Substitutions in a minibinder against a SpoIIIAH-like family protein

The target is a SpoIIIAH-like family protein from Caldicellulosiruptor naganoensis.

Target sequence: MEVSKQVDTGGENVLDEIKLRREIERSKEINALKNLRDEKADEDSRKLIDKKISEIVDNTNKEMICENVFSSKGIGDCTVLFSGDIVYVITQKKLSKQQVIQIQSTVMNVFRVKIDRIRITSSSQ

Starting minibinder: NRRIKRAIELSKELIKELIKLMKHNEKNDGLIFYIENVLKLIKKVIKKLRKQVKESKGSKEYKSLKKELKELEKAYRKAIRELKKYKKKNSQ

Co-folded model of the target and the binder:
Amino acid sequence: MEVSKQVDTGGENVLDEIKLRREIERSKEINALKNLRDEKADEDSRKLIDKKISEIVDNTNKEMICENVFSSKGIGDCTVLFSGDIVYVITQKKLSKQQVIQIQSTVMNVFRVKIDRIRITSSSQ
Amino acid sequence: NRRIKRAIELSKELIKELIKLMKHNEKNDGLIFYIENVLKLIKKVIKKLRKQVKESKGSKEYKSLKKELKELEKAYRKAIRELKKYKKKNSQ
């Protein structure tokens, strides 16, 4: 199907909706873990839940830091997802060689991972 | 106009979840950073929505969209006030 109506030169709205939905789900997950923590009486269960909440918050903040950096450097809107010790960077644009290097450098610095843990995918049309 | 309405609804829902985080958690620097970044995202979205709703003037949905955007802006201001309160909590 081709030309769709364009992929939408309103792509900013679509990407914004994707980011809003992602943050809704993350905020809901953190809220649900907090509710579960409040129901537990034993300290060991509370500590495990607190560790999980901290991991979600920390990894989510790193994803958002990278996305903000990419936007400010003119790389464009990207979605960054940390899963299974791999950082996935998904963009809708074709990337120049210099932009790939910028993405790799930023992810390595923020997530403290080596380059073999980074997967960059362009979902151009 | 459907995308405008959807972005408003999602932004309102996200604000509701952020307020829950602030009310249900002790002061936490990681959560403050997270909430501030999400509020920056919402602020950018509201800025775009203001322009898009203004450009929809003349459509039959305009009055409804304008009302919903005003409700979103009110919710955003509430979230900012709650964040100020959250930052002032005594650490425990």
């Amino acid at each position: 199907m081709e030309v769709s109506k364009q992929v939408d030169t309103g792509g900013e709205n679509v990407l914004d909706e994707i980011k809003l939905r992602r943050e809704i789900e993350r905020s809901k997950e953190i809220n649900a873990l907090k509710n579960l923590r409040d129901e537990k009486a034993d300290e060991d269960s509370r500590k495990l839940i607190d560790k999980k909440i901290s991991e979600i918050v920390d990894n989510t903040n790193k994803e958002m830091i990278c996305e903000n950096v990419f936007s400010s450097k003119g790389i464009g809107d990207c979605t960054v997802l940390f899963s299974g010790d791999i950082v996935y960077v998904i963009t809708q644009k074709k990337l120049s060689k210099q932009q790939v290097i910028q993405i790799q450098s930023t992810v390595m610095n923020v997530f403290r991972v080596k380059i073999d843990r980074i997967r960059i995918t362009s979902s151009s049309q | 106009n459907r995308r405008i309405k959807r972005a408003i609804e999602l932004s309102k829902e996200l604000i509701k979840e952020l307020i829950k985080l602030m009310k249900h958690n002790e002061k936490n620097d990681g959560l403050i950073f997270y909430i501030e970044n999400v509020l920056k995202l919402i602020k950018k979205v509201i800025k775009k929505l203001r322009k898009q709703v203004k450009e929809s003037k003349g459509s039959k949905e305009y009055k409804s969209l304008k009302k919903e955007l005003k409700e979103l802006e009110k919710a955003y201001r509430k979230a900012i006030r709650e964040l100020k309160k959250y930052k002032k909590k005594n650490s425990q």

Every structure and outcome here is computed by a prediction model, and none has been confirmed by experiment.

What does Y34N+Q52L do to the starting binder? The model finds this candidate far less likely to bind. In the binder's second helix, Y34 hydrogen-bonds to target E23 and S27 and rests against I30 and T60, while Q52 hydrogen-bonds to target N13. Asparagine may be too short to replace the ring, and leucine's side chain cannot hydrogen-bond. No reliable complex emerges, so the start remains the working design.

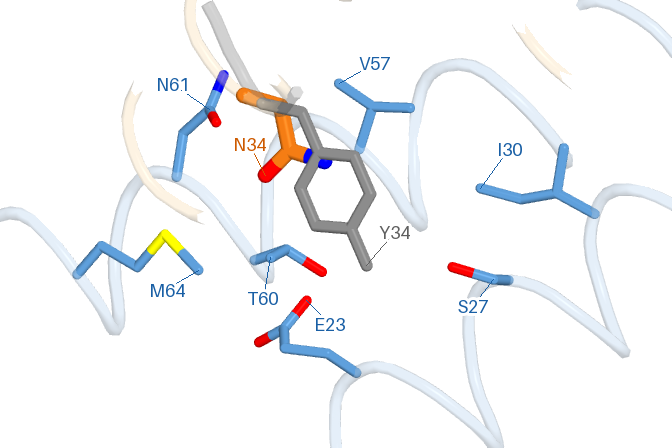
Y34N near target E23, S27, I30 and T60, with the old side chain gray, the new one orange and target residues blue. The close-ups each come from a single predicted structure, whose polar contacts are dashed; the description keeps to bonds found in a majority of the models.

How does Y34F+K48P fare? Predicted binding is far less likely, and the model cannot place the binder with confidence. Phenylalanine keeps the ring at 34 but lacks its hydrogen-bonding hydroxyl. Proline removes binder K48's salt bridge to target D16 and probably disrupts the second helix, so the hydroxyl cannot be blamed alone.

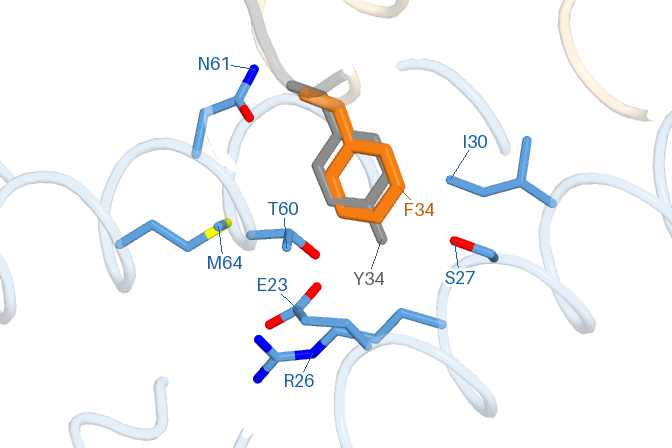
Y34F laid onto the earlier design's pose, near target E23, S27, I30 and T60.

What follows from E17Q+K48Y? By the model, the likelihood of binding is about unchanged, and the working design stays. In the binder's first helix, Q17 preserves the glutamate's contacts with target S27 and K28 and its hydrogen bonds to N31, suggesting that the charge is dispensable. Y48 meets target N13 and gives up the salt bridge to D16, but binder K44 now pairs with target D16 and D77, perhaps compensating.

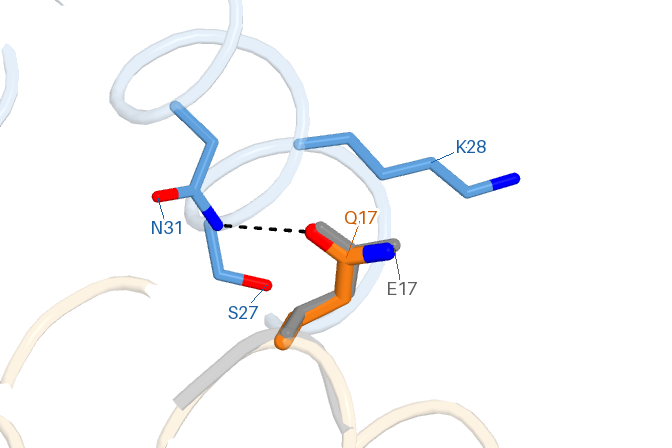
E17Q beside target S27, K28 and N31.

And L21R+N37Y? This candidate is modelled as less likely to bind and is dropped. Binder L21, in the first helix, lies against target S27, I30 and N31, whereas arginine only grazes the surface. In the second helix, Y37 keeps the contact with target M64 and adds hydrogen bonds to R22 and E67. Those gains may be outweighed by poorer packing at 21 and the loss of binder N25's contact with target K34.

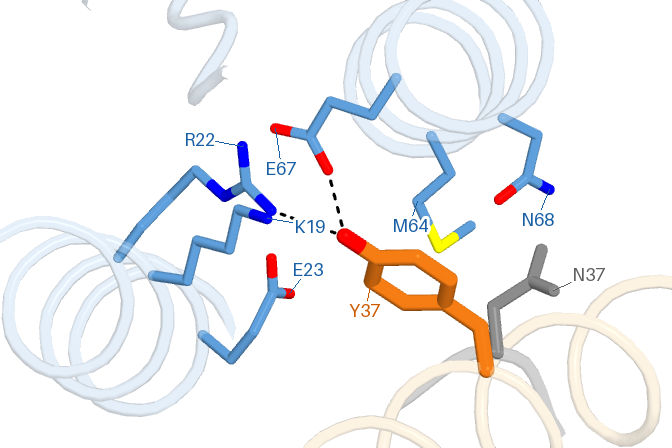
N37Y among target R22, M64 and E67.

What happens with L10E+K20R? The prediction is far less likely binding, with no dependable arrangement of the chains. Binder L10, in the first helix, nestles among target E17, L20, R21 and I24, while binder K20 only brushes N31. Burying a charge against that largely nonpolar patch seems the likelier cause, since lysine to arginine is a mild change.

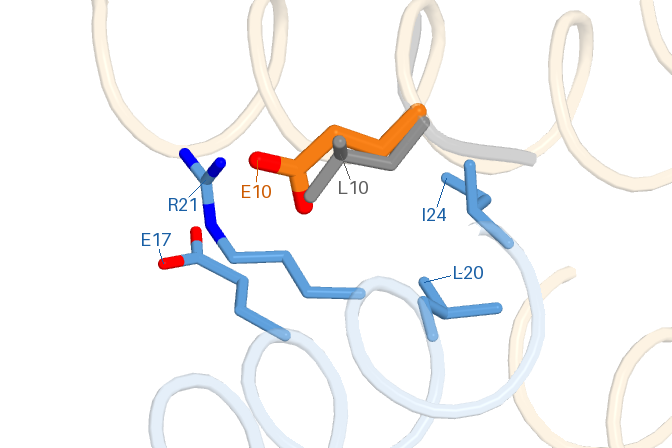
L10E laid onto the earlier design's pose, near target E17, L20, R21 and I24.

Where does L14I+I42R leave the binder? It is less likely to bind, by the model. I14 retains the first-helix leucine's contacts with target E23 and I24 and adds L20. In the second helix, R42 meets target L20 more fully than isoleucine does and forms a salt bridge with E23. However, binder R6 and L10 lose target E17, and binder E17 loses S27, suggesting that the first helix sits less well. Neither substitution is kept.

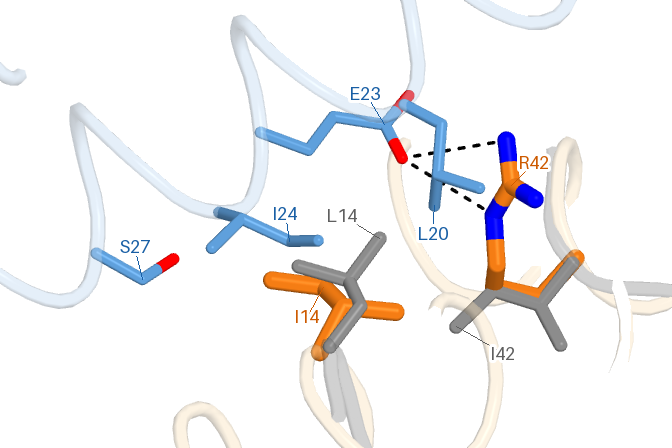
L14I and I42R beside target L20, E23 and I24.

How does the model judge L10F+N37G? It rates binding far less likely and settles on no trustworthy complex. Phenylalanine is hydrophobic, but may be too bulky for binder L10's place by target L20 and I24. Glycine removes the side chain that meets target M64 and tends to destabilize helices. Either could be responsible.

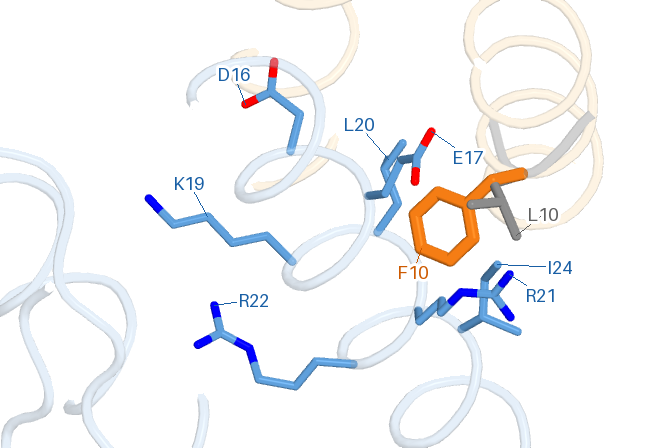
L10F laid onto the earlier design's pose, near target E17, L20, R21 and I24.

What comes of L14F+K48R? The modelled chance of binding falls, so the start is still the working design. Binder R48 forms salt bridges with target E12 and D16 and a hydrogen bond to N13, and F14 touches L20, E23 and I24. Yet binder R6, L10 and E17 each lose a contact. As with isoleucine, a different shape at 14 may unsettle the first helix.

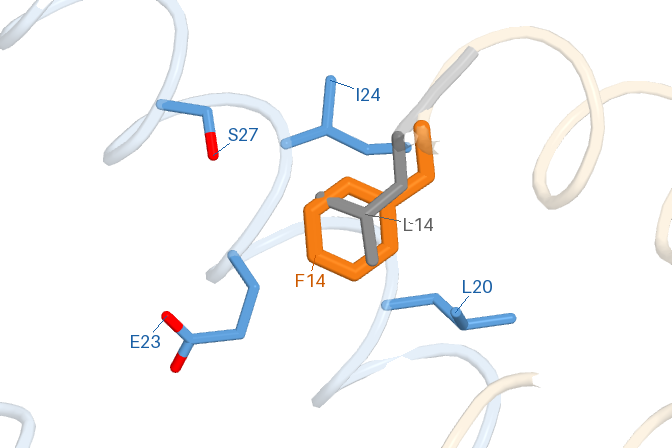
L14F beside target L20, E23 and I24.

What is the effect of R6A+E13L? The model sees no real difference in the likelihood of binding, and the pair is not adopted. Both positions lie in the binder's first helix. Alanine loses R6's contact with target E17 but also removes a positive charge near target R21. Leucine gives up E13's salt bridge to target K28 and hardly reaches I24. These contacts may matter little, or losses and gains may cancel.

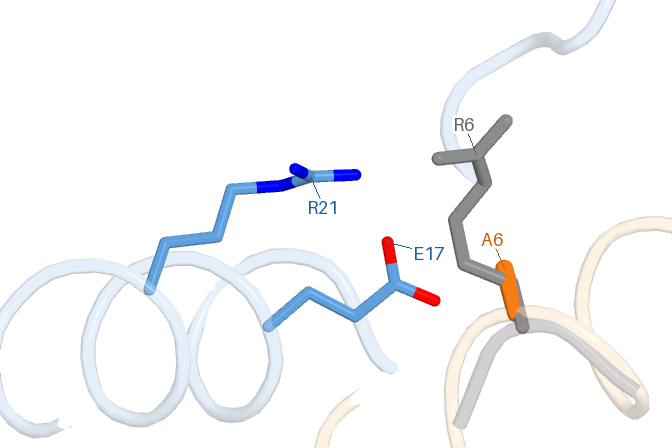
R6A near target E17 and R21.

What about L14I+Y34S? Binding becomes far less likely in the model. Binder S34 still hydrogen-bonds to target S27 but loses the tyrosine's contacts with E23, I30 and T60. The binder settles in a different position, where I14 meets target L20 and I24 while L10 loses both. Because L14I costs less when paired with I42R, the missing ring probably contributes, and a hydroxyl alone seems a poor replacement.

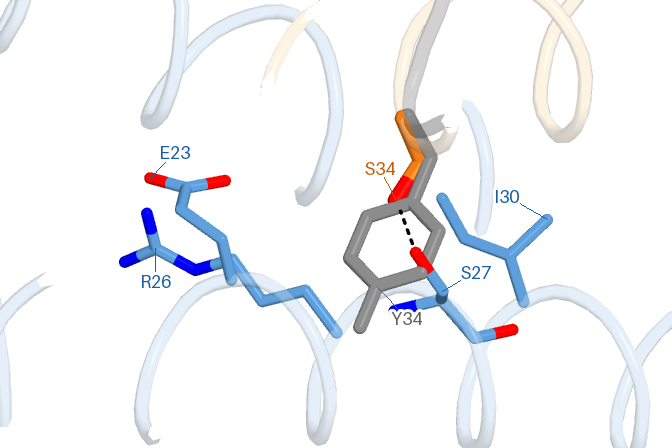
Y34S near target E23, S27 and I30, with the old binder laid onto the new pose.

How does V38L+N90P turn out? The model finds it more likely to bind, and it becomes the working design. In the binder's second helix, V38 touches only target E23, while the longer leucine also reaches the nonpolar M64. Binder Y34 loses its hydrogen bond to E23 but gains a backbone one with N61, and N37 bonds to target N68. Position 90, in a loop, has no lasting target contact before or after, so leucine is the more plausible contributor.

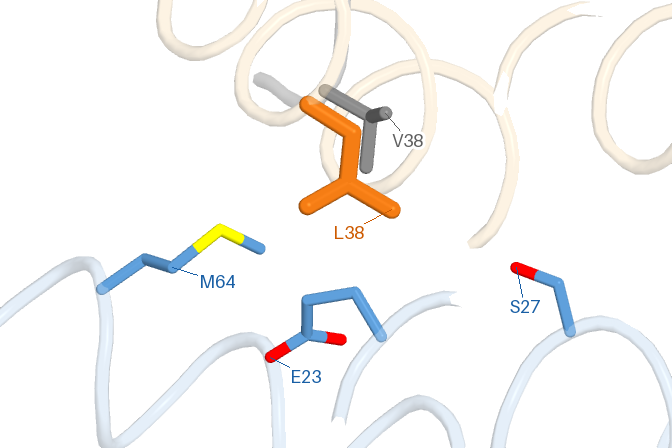
V38L beside target E23, S27 and M64.

What does K20H+L21I do on this background? Predicted binding becomes more likely, and both substitutions join the working design. Binder K20 rests against target N31, and histidine adds a hydrogen bond to it. At binder position 21, isoleucine keeps the nonpolar contact with target I30 and exchanges N31 for S27. The two neighbors may fit this stretch of target helix better, though their effects cannot be separated.

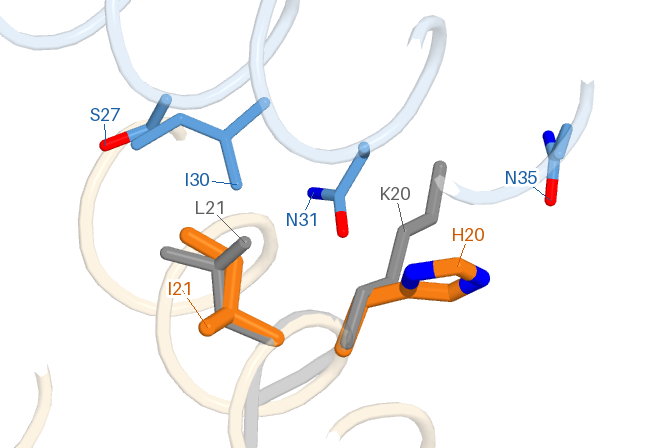
L21I and K20H beside target S27, I30 and N31.

What is the result of E17Y+K48Q? By the model, this candidate is less likely to bind, and it is set aside. Binder Y17 adds a contact with target I24 and keeps the backbone hydrogen bond to N31, but loses the other bond to that residue. Q48 loses the salt bridge to target D16, and binder E13 loses its bridge to K28. Each bridge is also lost in an earlier candidate without net cost, so ring bulk at 17 is a possible cause.

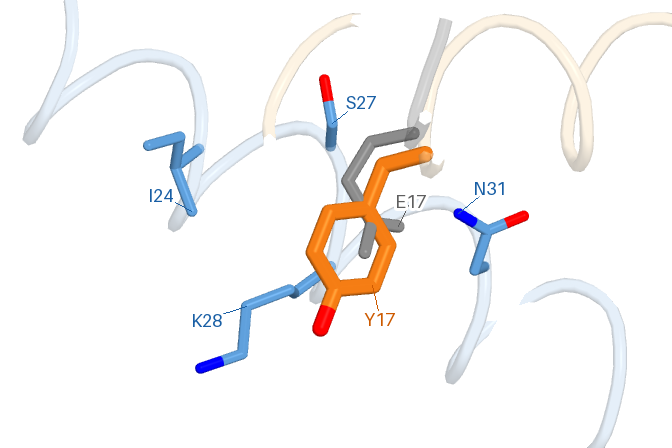
E17Y beside target I24, S27, K28 and N31.

How does E17H+L31W compare? Its computed chance of binding is far lower. Binder L31, in the second helix, only skims target V57, while tryptophan reaches I30, I53 and V57. Meanwhile, binder H17 retains only target S27, H20 loses its packing against N31, and I21 loses S27 and I30. One or both new rings may push the first helix away, and the working design stands.

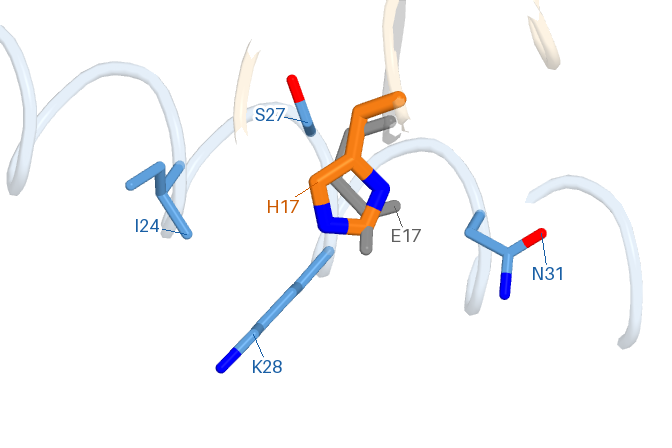
E17H near target I24, S27, K28 and N31.

What happens when I21L+L38V restores two starting residues? The model makes binding less likely, so I21 and L38 stay. Binder L21 adds a contact with target N31 and Y34 regains hydrogen bonding to E23, but V38 no longer reaches M64. With H20 and P90 still present, this suggests that at least one of I21 and L38 helps in its own right.

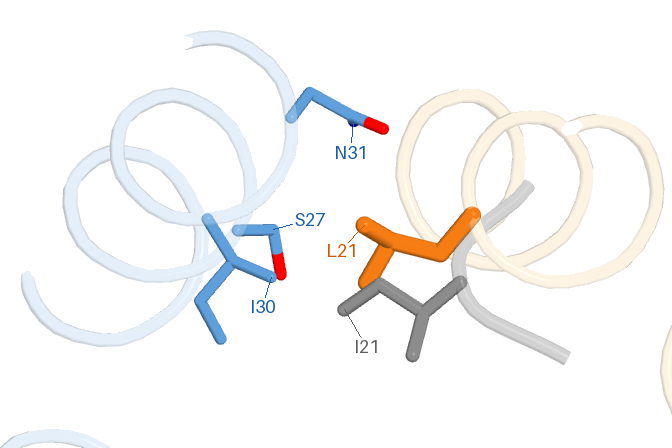
I21L beside target S27, I30 and N31.

And E17I+G30V? This candidate is more likely to bind, by the model, and becomes the working design. Binder I17 keeps the contacts with target S27 and K28 but loses the hydrogen bonds to N31. In the second helix, V30 trades glycine's backbone bond to target N61 for nonpolar contact with V57, which binder F33 now meets too. Binder H20 lets go of N31, and I21 of I30. The new packing around V57 may outweigh these losses, though neither substitution is tried alone.

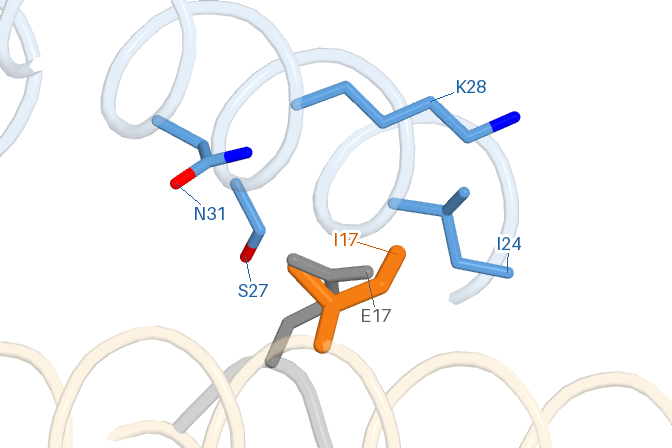
E17I beside target I24, S27, K28 and N31.

What does E13Y+L14H bring? Modelled binding is far less likely, with no credible placement of the binder. Tyrosine removes binder E13's salt bridge to target K28, and histidine puts a polar ring where L14 lies against target E23 and I24. Since an earlier candidate tolerates losing that bridge, histidine is the stronger suspect, though tyrosine's bulk could contribute.

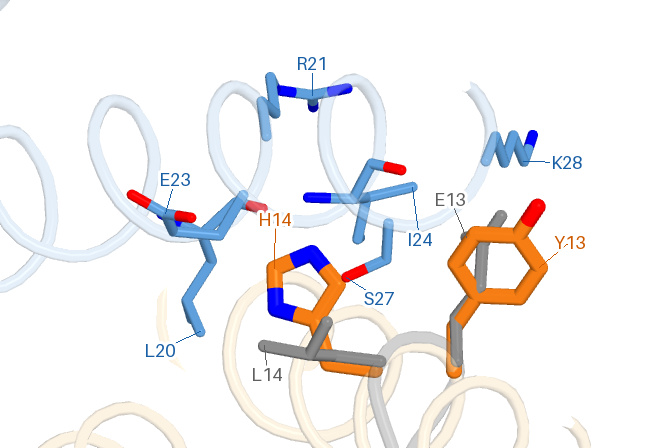
L14H and E13Y laid onto the earlier design's pose, near target E23, I24 and K28.

How does L10A+Q52D fare? The model judges it far less likely to bind, and it is not kept. Binder A10 holds none of the leucine's contacts with target E17, L20, R21 and I24. D52 loses the hydrogen bond to target N13 and adds negative charge near the acidic E12 and D16. The binder moves to a different position, plausibly because alanine is too small to anchor the first helix.

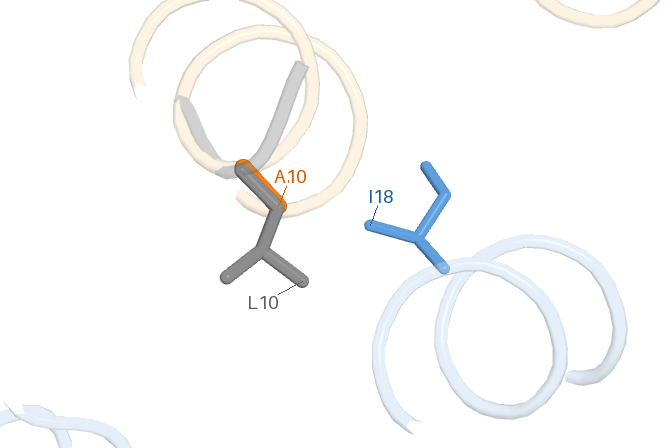
L10A near target I18, with the old binder laid onto the new pose.

The best design overall carries E17I+K20H+L21I+G30V+V38L+N90P. By the model, it is far more likely to bind than the start, and its interface is predicted with confidence.

Final minibinder: NRRIKRAIELSKELIKILIHIMKHNEKNDVLIFYIENLLKLIKKVIKKLRKQVKESKGSKEYKSLKKELKELEKAYRKAIRELKKYKKKPSQ

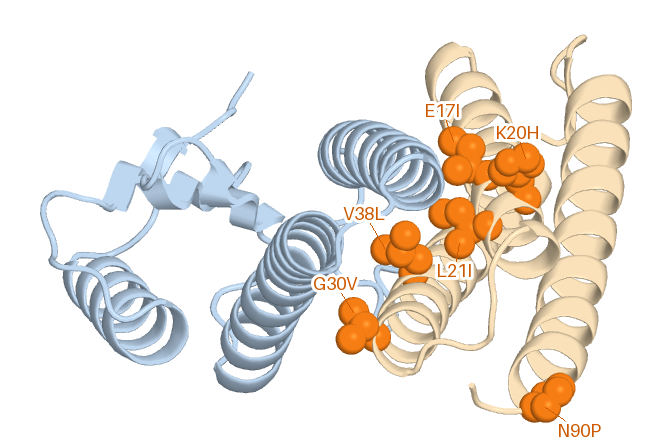
The whole final complex, with the target pale blue, the binder pale orange and the side chains that differ from the start as orange spheres.

What, then, does this target want from a binder? The predictions favor two helices that lay well-fitted, mostly nonpolar side chains along its helical surface. They favor leucine at binder positions 10 and 14, around target L20 and I24, and tyrosine at 34, with its ring against target I30 and T60 and hydrogen bonds to E23 and S27. Every candidate altering one of these three does worse, though always with a second substitution alongside.

Moderate aliphatic side chains appear in the preferred designs: isoleucine at binder 17 and 21, valine at 30 facing target V57, and leucine at 38 by target E23. Binder L41 and V45 also cover target L20, but are never varied. At the polar edge, the final model keeps binder K48 paired with target D16 and D77, and Q52 bonded to N13.

The predictions argue against charge or a change of size at binder 10, small residues at 34, rings at 14 or 17, arginine at 21, and proline or glycine introduced into the second helix. Extra hydrogen bonds and salt bridges do not appear to compensate when the first helix loses its fit.